The target is an OmpA-like domain-containing protein from Chryseobacterium, possibly a single domain of it: MKVKDTFSLPDVNFIGGRHVWLPSGNSNLLRLLKILKENPSLEVELQGHICCDYDNFDGEDADLGTFNLSWTRANAIKEFLLKQGIESTRIKVSGLGHLNPVIYPEITESDRMKNRRVELVLLNK

We start from this antibody Fv, its heavy chain (HC) and light chain (LC) each numbered sequentially: VH: QVQLQQSGPELVRPGVSVKISCKGSGYTFTDYNIHWVKQSHAKSLEWIGVFLLKQDYINYNQKFKGRATMTVDKSSSTAYMELARLTSEDSAIYYCARALSPLIGYLGMAYWGQGTSVTVSS VL: DIVLTQSPASLAVSLGQRATISCRASESLEVIGINRLNWFQQKPGQPPKLLISAASTLASGVPARFIGSGSGTDFSLNIHPVEEDDTAMYFCQQARRRQRTFGGGTKLEIK

Modelled complex:
């Protein structure tokens, strides 16, 4: 992997309007955790994304009543990693809203699900 | 203690702009969102918008979009709201207010500035 | 936009009695079991002060005689017993939608 390369976290997709990921993402999050533990100096940025809501930069997080859903998605993964012992300073979080869809236009629910995602950026090696 | 200190009163002519400052102290400025609220004639409150400090993004009330501009200077812990093309209907008290929670957005605005009176005289 | 209708517009209540202020929303304010309505008090010459978050949660430093209740579209603020210091305007405010809105306000006086 190269510094500043962007990678989607495979199968880490979210319930619409929420920062809760689907269980299909659990194994890949555990794989990310293993990589971070095996590489103690590795720093990453988690970039959150939403589907839909193209009239606004970002969507509503229904649980929190905020309008930074892409950020809260990335933060949910950060909080998982922190609970597993990863240092907070190693994980940066950003929300990119709907600016970078992987599928556009979104016609099916499967299309929308693919856009409800978090991507990983390596900040160092 | 959390404090929001606003700039002083403004007396202006129609058609010009006003820029109001709101300096936060006693907390980590970039952890909390800042709202702006207008209070025209006694009792009427109107939400202007919110600056999302963590995303550097603004949700404006559509009524004010295009006339209101919210900015922040993180190094001085100061938020700004500029209102353009003023009319007599813009004569009001303008408040900045900090969200109660750094994470939960529906718990309201817990800390308010003292208000900035703007008078637009014809 | 969500319209919040407060009633009454003003009321006068004897010291020690109960004041009840109503706020009705044009659509439900409930999301995932949480009613997204807040109450503010504003005394003359002062900024608004948060009294109650999320329909019923008392803000820090606010006396327990302030009681928020209701759900969906119908909410109330009860003050019992009413004290001299409670003379103020009271506003409900919704946080259900991106566009925040306030009720028109209720003036409370102690007679």
């Amino acid at each position: 992997m190269k510094v500043k390369d962007t990678f989607s976290l495979p199968d880490v997709n979210f319930i619409g309007g929420r920062h809760v990921w689907l269980p299909s993402g659990n194994s890949n999050l555990l794989r990310l955790l293993k990589i971070l533990k095996e590489n103690p100096s590795l720093e990453v940025e988690l970039q959150g994304h939403i589907c839909c809501d193209y009239d606004n930069f970002d969507g509503e997080d229904a649980d929190l009543g905020t309008f930074n859903l892409s950020w809260t998605r990335a933060n949910a993964i950060k909080e998982f990693l922190l609970k597993q012992g990863i240092e907070s300073t190693r994980i940066k979080v950003s929300g990119l809203g709907h600016l970078n869809p992987v599928i556009y236009p979104e016609i099916t629910e499967s299309d929308r699900m693919k856009n409800r995602r978090v991507e990983l950026v390596l900040l160092n090696k | 203690q959390v404090q929001l200190q606003q700039s002083g009163p403004e007396l202006v002519r129609p058609g010009v702009s006003v820029k109001i400052s709101c300096k936060g102290s006693g907390y980590t400025f970039t952890d909390y969102n800042i709202h702006w609220v207008k209070q025209s004639h006694a009792k009427s409150l109107e939400w202007i918008g919110v600056f999302l400090l963590k995303q550097d993004y603004i949700n404006y009330n559509q009524k004010f979009k295009g006339r209101a501009t919210m900015t922040v200077d993180k190094s001085s812990s100061t938020a700004y709201m500029e209102l353009a093309r003023l009319t007599s209907e813009d004569s009001a008290i303008y408040y900045c207010a900090r969200a109660l929670s750094p994470l939960i957005g529906y718990l309201g605005m817990a800390y308010w500035g003292q208000g900035t009176s703007v008078t637009v005289s014809s | 936009d969500i319209v919040l209708t407060q009633s009454p517009a003003s009321l006068a209540v004897s010291l020690g009695q109960r004041a009840t202020i109503s706020c009705r929303a044009s659509e439900s304010l409930e999301v995932i079991g949480i009613n997204r309505l807040n109450w503010f008090q504003q005394k003359p010459g002062q900024p608004p002060k948060l009294l109650i978050s999320a329909a019923s949660t008392l803000a820090s430093g606010v006396p327990a005689r302030f009681i928020g209740s209701g759900s969906g579209t119908d909410f109330s603020l009860n003050i019992h017993p009413v004290e001299e210091d409670d003379t103020a305007m009271y506003f409900c405010q919704q946080a259900r939608r991106r566009q925040r809105t306030f009720g028109g306000g209720t003036k409370l006086e102690i007679k």

All structures and binding outcomes here are computed, and none is measured.

Our first step makes two replacements, HC Tyr57Gly and HC Tyr106Met. The first tyrosine rests against target Phe57, the second against target Leu64. By the score, the variant is far inferior to its parent, the best design so far, which we therefore keep. No reliable binding pose emerges. Losing both aromatic rings probably removes too much hydrophobic contact, though we cannot separate their effects.

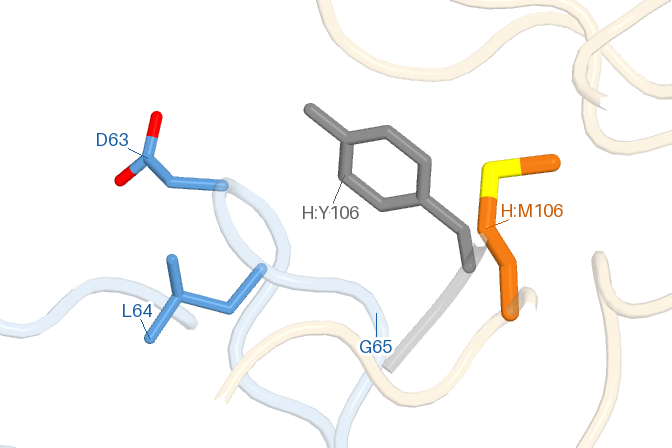
HC Tyr106Met beside target Asp63, Leu64 and Gly65, with the old side chain gray, the new one orange and the target blue. Dashes in these pictures mark polar contacts in a single prediction; the discussion ignores those that don't recur across predictions.

Next come HC Tyr57Thr, at that same contact with target Phe57, and LC Val31Lys, where valine touches target Ala62. This pair is superior by the score and becomes the parent. Threonine still meets Phe57, while lysine keeps Ala62 and adds a salt bridge to target Glu60. HC Gln55 also shifts from target Trp71 toward Phe57, Asp58 and Ser70. A positive charge plausibly suits this acidic loop, but either replacement could be responsible.

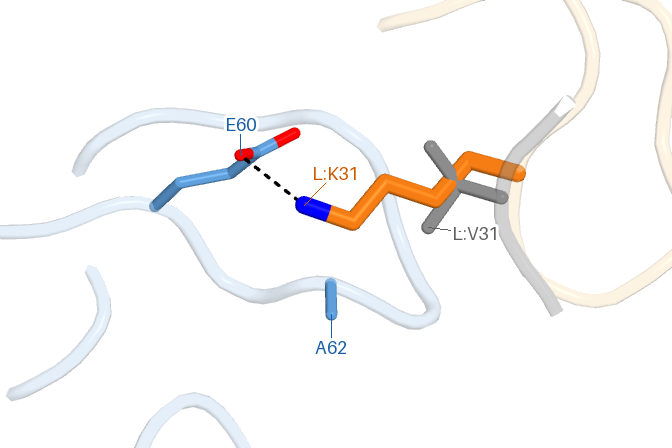
LC Val31Lys with target Glu60 and Ala62.

Now consider HC Gln55Gly. In the parent, this glutamine lies against target Phe57, Asp58, Asn68 and Gly95, hydrogen bonding to Asp58, Ser70 and the Gly95 backbone. The score rates the variant superior, and we carry it forward. Glycine only grazes target Trp71, but look at its neighbors: HC Leu52 and HC Thr57 now reach target Asn68, and HC Asn59 hydrogen bonds to the backbone of target Phe67. Removing the side chain seems to let this loop, CDR-H2, settle closer, even as LC Lys31 loses its salt bridge.

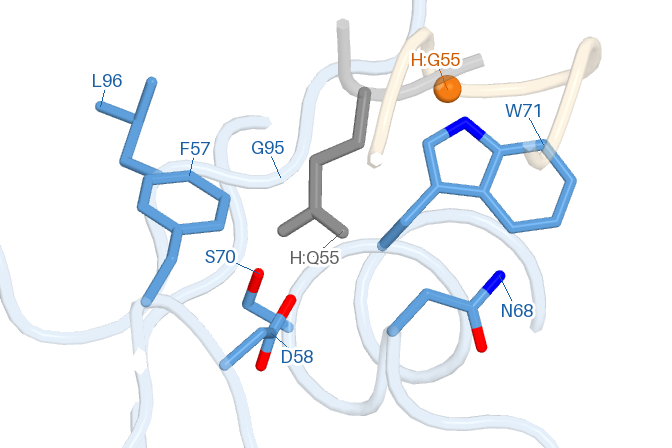
HC Gln55Gly among target Phe57, Asp58, Asn68, Ser70, Trp71 and Gly95.

The following step combines HC Lys54Pro, HC Ala99Gly and LC Ile32Val. The lysine meets target Trp71 through packing and a backbone hydrogen bond, the alanine has no stable target contact, and the isoleucine touches target Ala62. Together they are superior by the score, so all three enter the parent. Proline lies against Trp71 without the hydrogen bond, valine keeps Ala62, and HC Leu52 gains target Thr66. HC Gly99 stays off the target. Proline may stiffen CDR-H2 in a useful shape, but its contribution is not isolated.

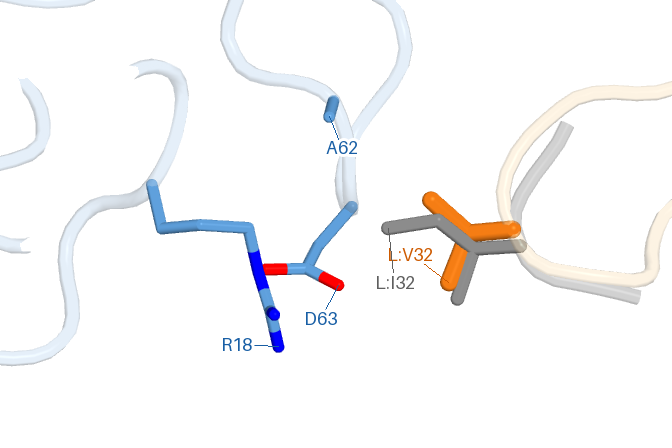
LC Ile32Val near target Arg18, Ala62 and Asp63.

We turn to HC Gly105Leu with LC Arg98Tyr. The glycine shares a backbone-to-backbone hydrogen bond with target Leu64. The arginine forms a salt bridge with target Asp53, lies along Asn56 and Phe67, and hydrogen bonds to the Asp58 backbone. The result is inferior by the score, and the parent stays. Leucine preserves the backbone bond and adds target Gly65 and Thr66. Tyrosine retains arginine's packing but neither polar interaction, which is the likelier cost.

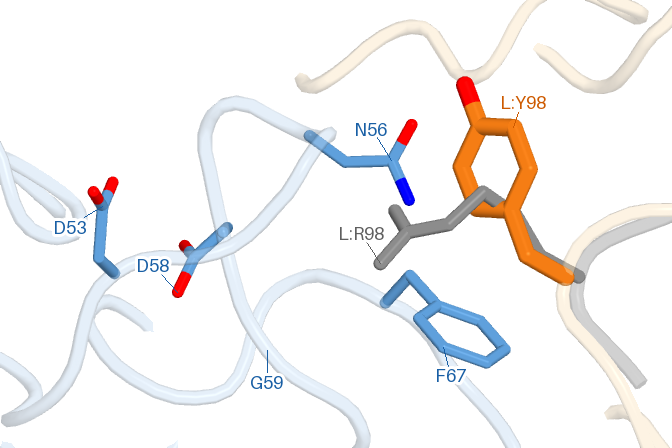
LC Arg98Tyr with target Asp53, Asn56, Asp58 and Phe67.

What about LC Arg36Thr alone? This arginine donates a hydrogen bond to the backbone of target Ala62. By the score, threonine is inferior, so we keep arginine. The shorter side chain makes no lasting target contact, presumably because it cannot reach. LC Lys31 regains its salt bridge to target Glu60, but that does not compensate.

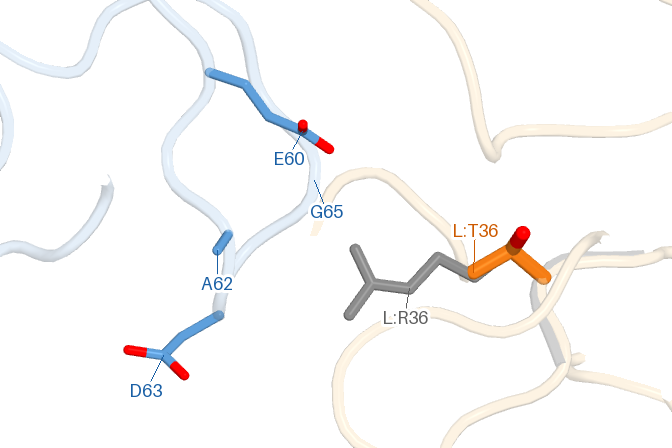
LC Arg36Thr near target Glu60, Ala62, Asp63 and Gly65.

Now we take HC Asp56Gly, HC Gly105Ala and HC Ala110Asp. Of the old residues, only the glycine steadily engages the target, through its backbone bond to Leu64. This combination proves inferior by the score and is dropped. Alanine keeps that bond and touches target Thr66, the other two positions remain out of contact, and HC Leu103 loses target Leu64. The added methyl group may displace the CDR-H3 loop, or the other replacements may act indirectly.

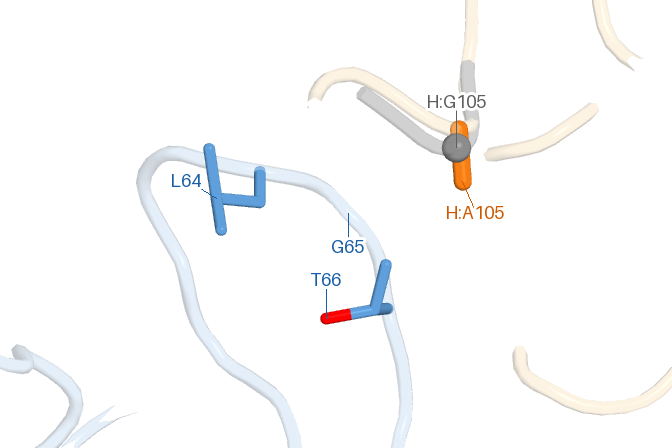
HC Gly105Ala beside target Leu64, Gly65 and Thr66.

The next step is HC Gly55Asn, at the glycine that just brushes target Trp71. It is far inferior by the score, and glycine stays. Asparagine hydrogen bonds to target Asn68 and lies against both Asn68 and Trp71. However, HC Leu52 loses target Thr66, HC Thr57 loses target Asn68, and HC Asn59 loses its bond to target Phe67. The side chain apparently props the rest of the loop away.

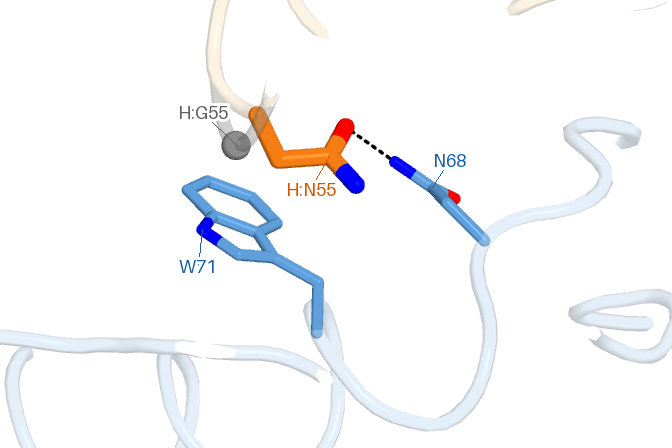
HC Gly55Asn with target Asn68 and Trp71.

HC Gly55Glu puts a longer, charged residue at that same light contact with target Trp71. The score again finds the variant far inferior to the parent, which stands. Glutamate makes the contacts asparagine makes, and the same neighboring contacts disappear. Since a neutral and an acidic side chain behave alike, the likely problem is bulk, or the loss of glycine's backbone freedom.

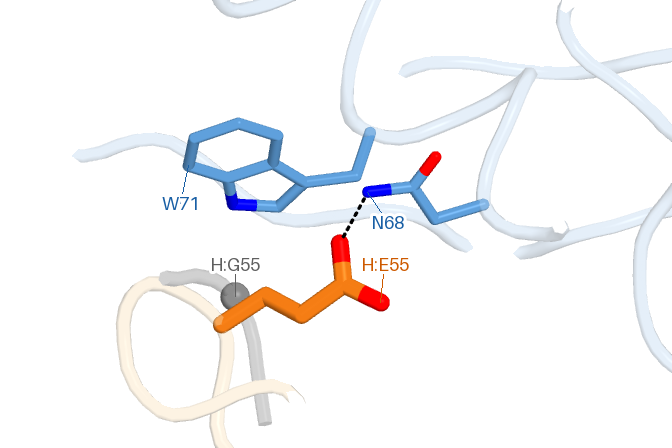
HC Gly55Glu with target Asn68 and Trp71.

Then we pair HC Asn59Phe with LC Arg98His. The asparagine bonds to the backbone of target Phe67, and the arginine engages target Asp53, Asn56, Asp58 and Phe67. Far inferior by the score, this pair is set aside. Phenylalanine touches Asn56 and Phe67, and histidine only Phe67. Contacts shift elsewhere too: HC Leu52 trades target Thr66 for Phe67, and LC Lys31 takes over target Glu60 from LC Arg96. Ring packing seems a poor substitute for the lost polar interactions.

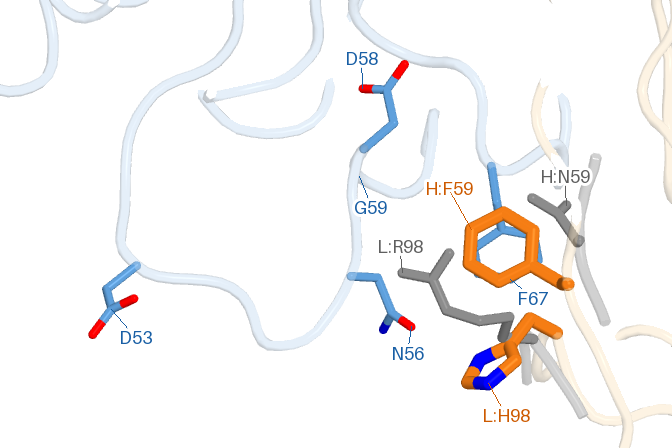
LC Arg98His and HC Asn59Phe around target Asp53, Asn56, Asp58 and Phe67.

Consider HC Leu52Asn with LC Val32Arg. The leucine sits against target Thr66 and Asn68, the valine against target Ala62. By the score this is far inferior, leaving the parent unchanged. Asparagine has no steady hold on the target, HC Thr57 loses target Asn68, and HC Leu103 loses target Leu64. Arginine keeps Ala62 and forms a salt bridge with target Asp63, but also approaches target Arg18. Lost packing and charge repulsion could both contribute.

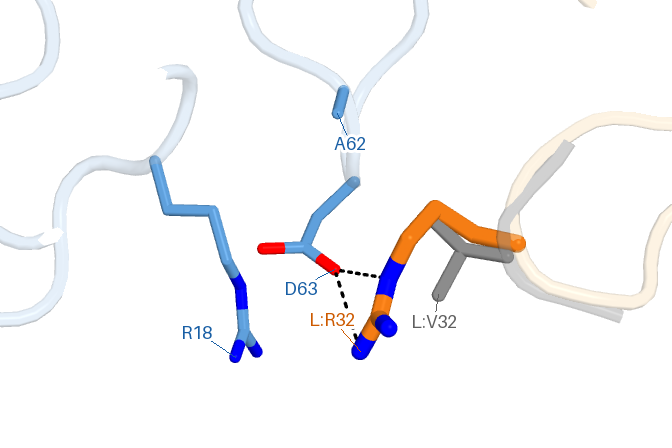
LC Val32Arg with target Arg18, Ala62 and Asp63.

Another step brings together HC Gly55Asn, HC Ile104Pro and LC Arg98Lys. The glycine and isoleucine lightly touch target Trp71 and Leu64, respectively, while the arginine holds its network around target Asp53. The variant comes out far inferior by the score and is discarded. It cannot be placed on the target with confidence, so we have no contacts to interpret. HC Gly55Asn is already costly alone and may account for much of this.

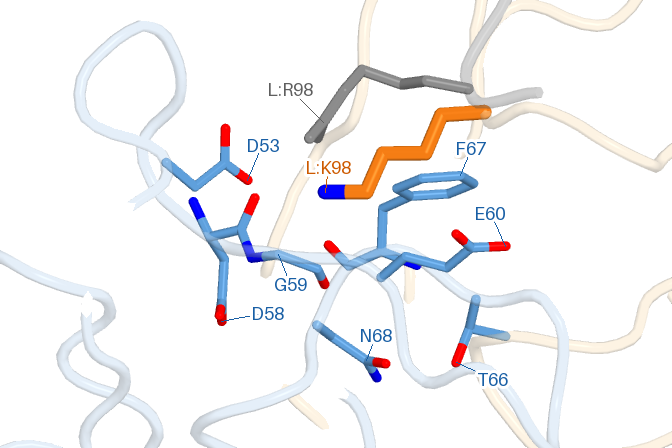
LC Arg98Lys, laid onto the parent's pose, near target Asp53, Asp58, Glu60 and Phe67.

Next are HC Leu103Ile, HC Gly105Glu and LC Arg98Gln. On the target, the leucine touches Leu64 and Trp71, the glycine bonds to Leu64, and the arginine spans Asp53, Asn56, Asp58 and Phe67. The score places this design as inferior, so the parent remains. Isoleucine keeps only Leu64, glutamate retains the backbone bond and adds target Thr66, and glutamine keeps only Phe67. LC Arg36 gains a salt bridge to target Glu60. Even so, removing a positive charge and adding a negative one probably suits this acidic surface poorly.

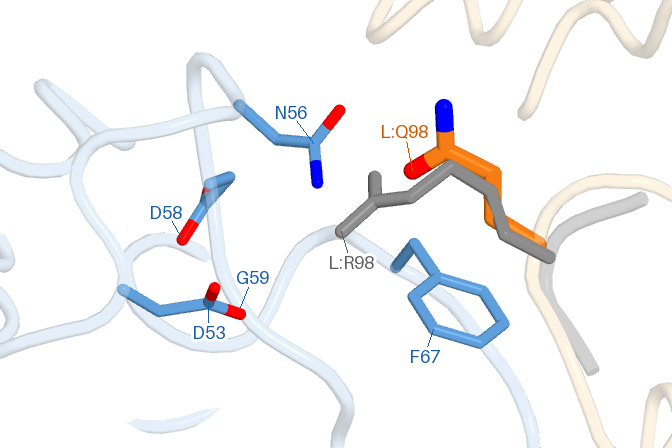
LC Arg98Gln with target Asp53, Asn56, Asp58 and Phe67.

Now take HC Leu52Phe, HC Tyr106Arg and LC Arg36Leu. The leucine contacts target Thr66 and Asn68, the tyrosine target Leu64, and the arginine the backbone of target Ala62. These are far inferior by the score, and none is kept. Without a dependable pose, the reason is uncertain, although a leucine side chain cannot supply the hydrogen bond that LC Arg36 makes.

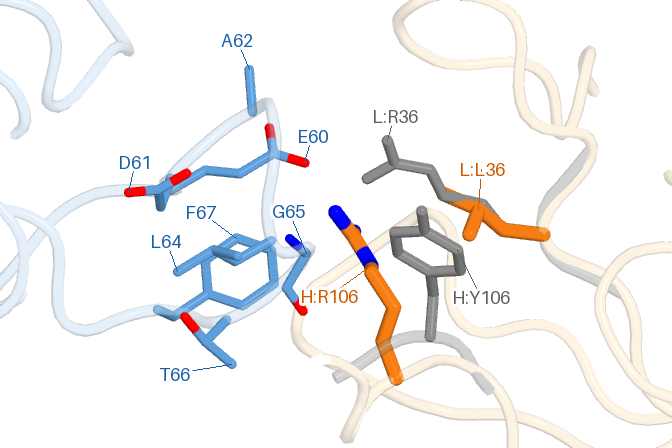
HC Tyr106Arg and LC Arg36Leu, laid onto the parent's pose, near target Glu60, Ala62 and Leu64.

We move to HC Pro54Ser with LC Arg98His. The proline rests on target Trp71, and the arginine links target Asp53 and Asp58 while touching Asn56 and Phe67. This pair is inferior by the score, and we stay with the parent. Serine keeps Trp71 and histidine keeps Asn56 and Phe67, but the salt bridge and hydrogen bond are gone. Their loss is a plausible cause, perhaps along with a more flexible CDR-H2.

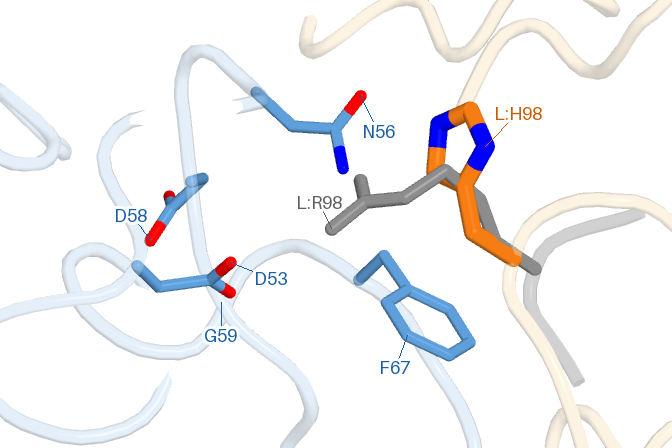
LC Arg98His with target Asp53, Asn56, Asp58 and Phe67.

HC Gly55Gln and LC Lys31Val restore two starting residues, where glycine skims target Trp71 and lysine touches target Ala62. By the score, the variant is far inferior, and the parent holds. Valine keeps Ala62, and glutamine meets target Asn68 and Trp71. HC Leu52, HC Thr57 and HC Asn59 lose the same contacts as with asparagine or glutamate at HC position 55, which points to glutamine as the main cause.

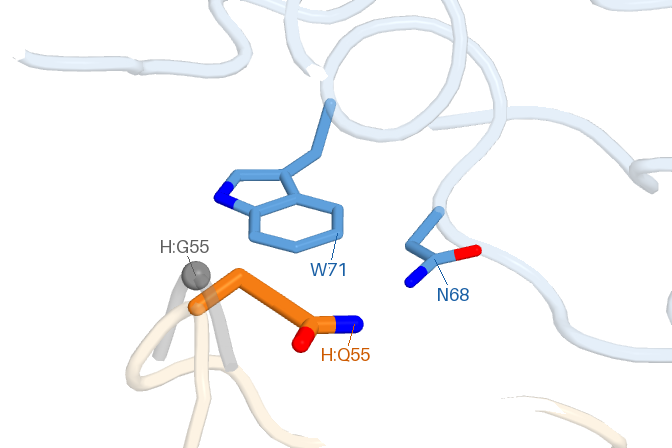
HC Gly55Gln with target Asn68 and Trp71.

The best design therefore carries HC Lys54Pro, Gln55Gly, Tyr57Thr and Ala99Gly, with LC Val31Lys and Ile32Val. It is far superior to the start by the score, and its interface is predicted with confidence.

Here is its sequence: VH: QVQLQQSGPELVRPGVSVKISCKGSGYTFTDYNIHWVKQSHAKSLEWIGVFLLPGDTINYNQKFKGRATMTVDKSSSTAYMELARLTSEDSAIYYCARGLSPLIGYLGMAYWGQGTSVTVSS VL: DIVLTQSPASLAVSLGQRATISCRASESLEKVGINRLNWFQQKPGQPPKLLISAASTLASGVPARFIGSGSGTDFSLNIHPVEEDDTAMYFCQQARRRQRTFGGGTKLEIK

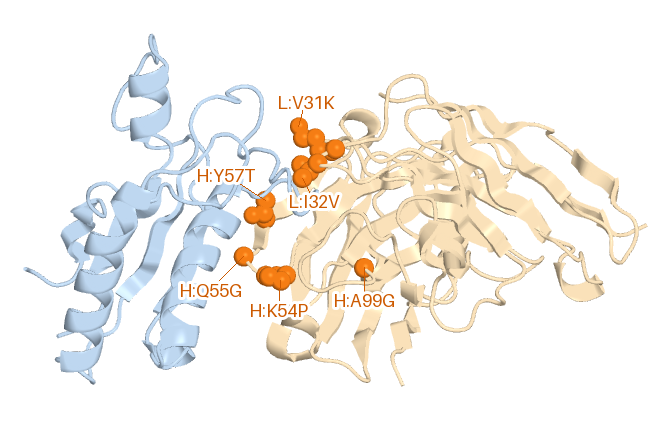
The whole final complex, with the target pale blue, the binder pale orange and side chains that differ from the start as orange spheres.

So what does this target want? Along its acidic loop, the predictions favor long, positive side chains: LC Arg98 at target Asp53 and the Asp58 backbone, LC Arg96 at target Glu60, and LC Arg36 and LC Arg100 at the backbones of target Ala62 and Gly65. LC Lys31 and a compact LC Val32 cover Ala62. Around target Leu64, they favor hydrophobic packing from HC Leu103 and HC Tyr106, with a backbone bond from HC Gly105.

From target Thr66 to Trp71, the predictions favor a close-fitting CDR-H2, where HC Gly55 appears to leave room for HC Leu52, Pro54, Thr57 and Asn59 to make the contacts. They argue most directly against asparagine or glutamate at HC position 55, even with a new hydrogen bond, and against shortening LC Arg36. On the less direct evidence of combined replacements, they also disfavor giving up LC Arg98, enlarging HC Gly105, or placing a positive charge beside target Arg18.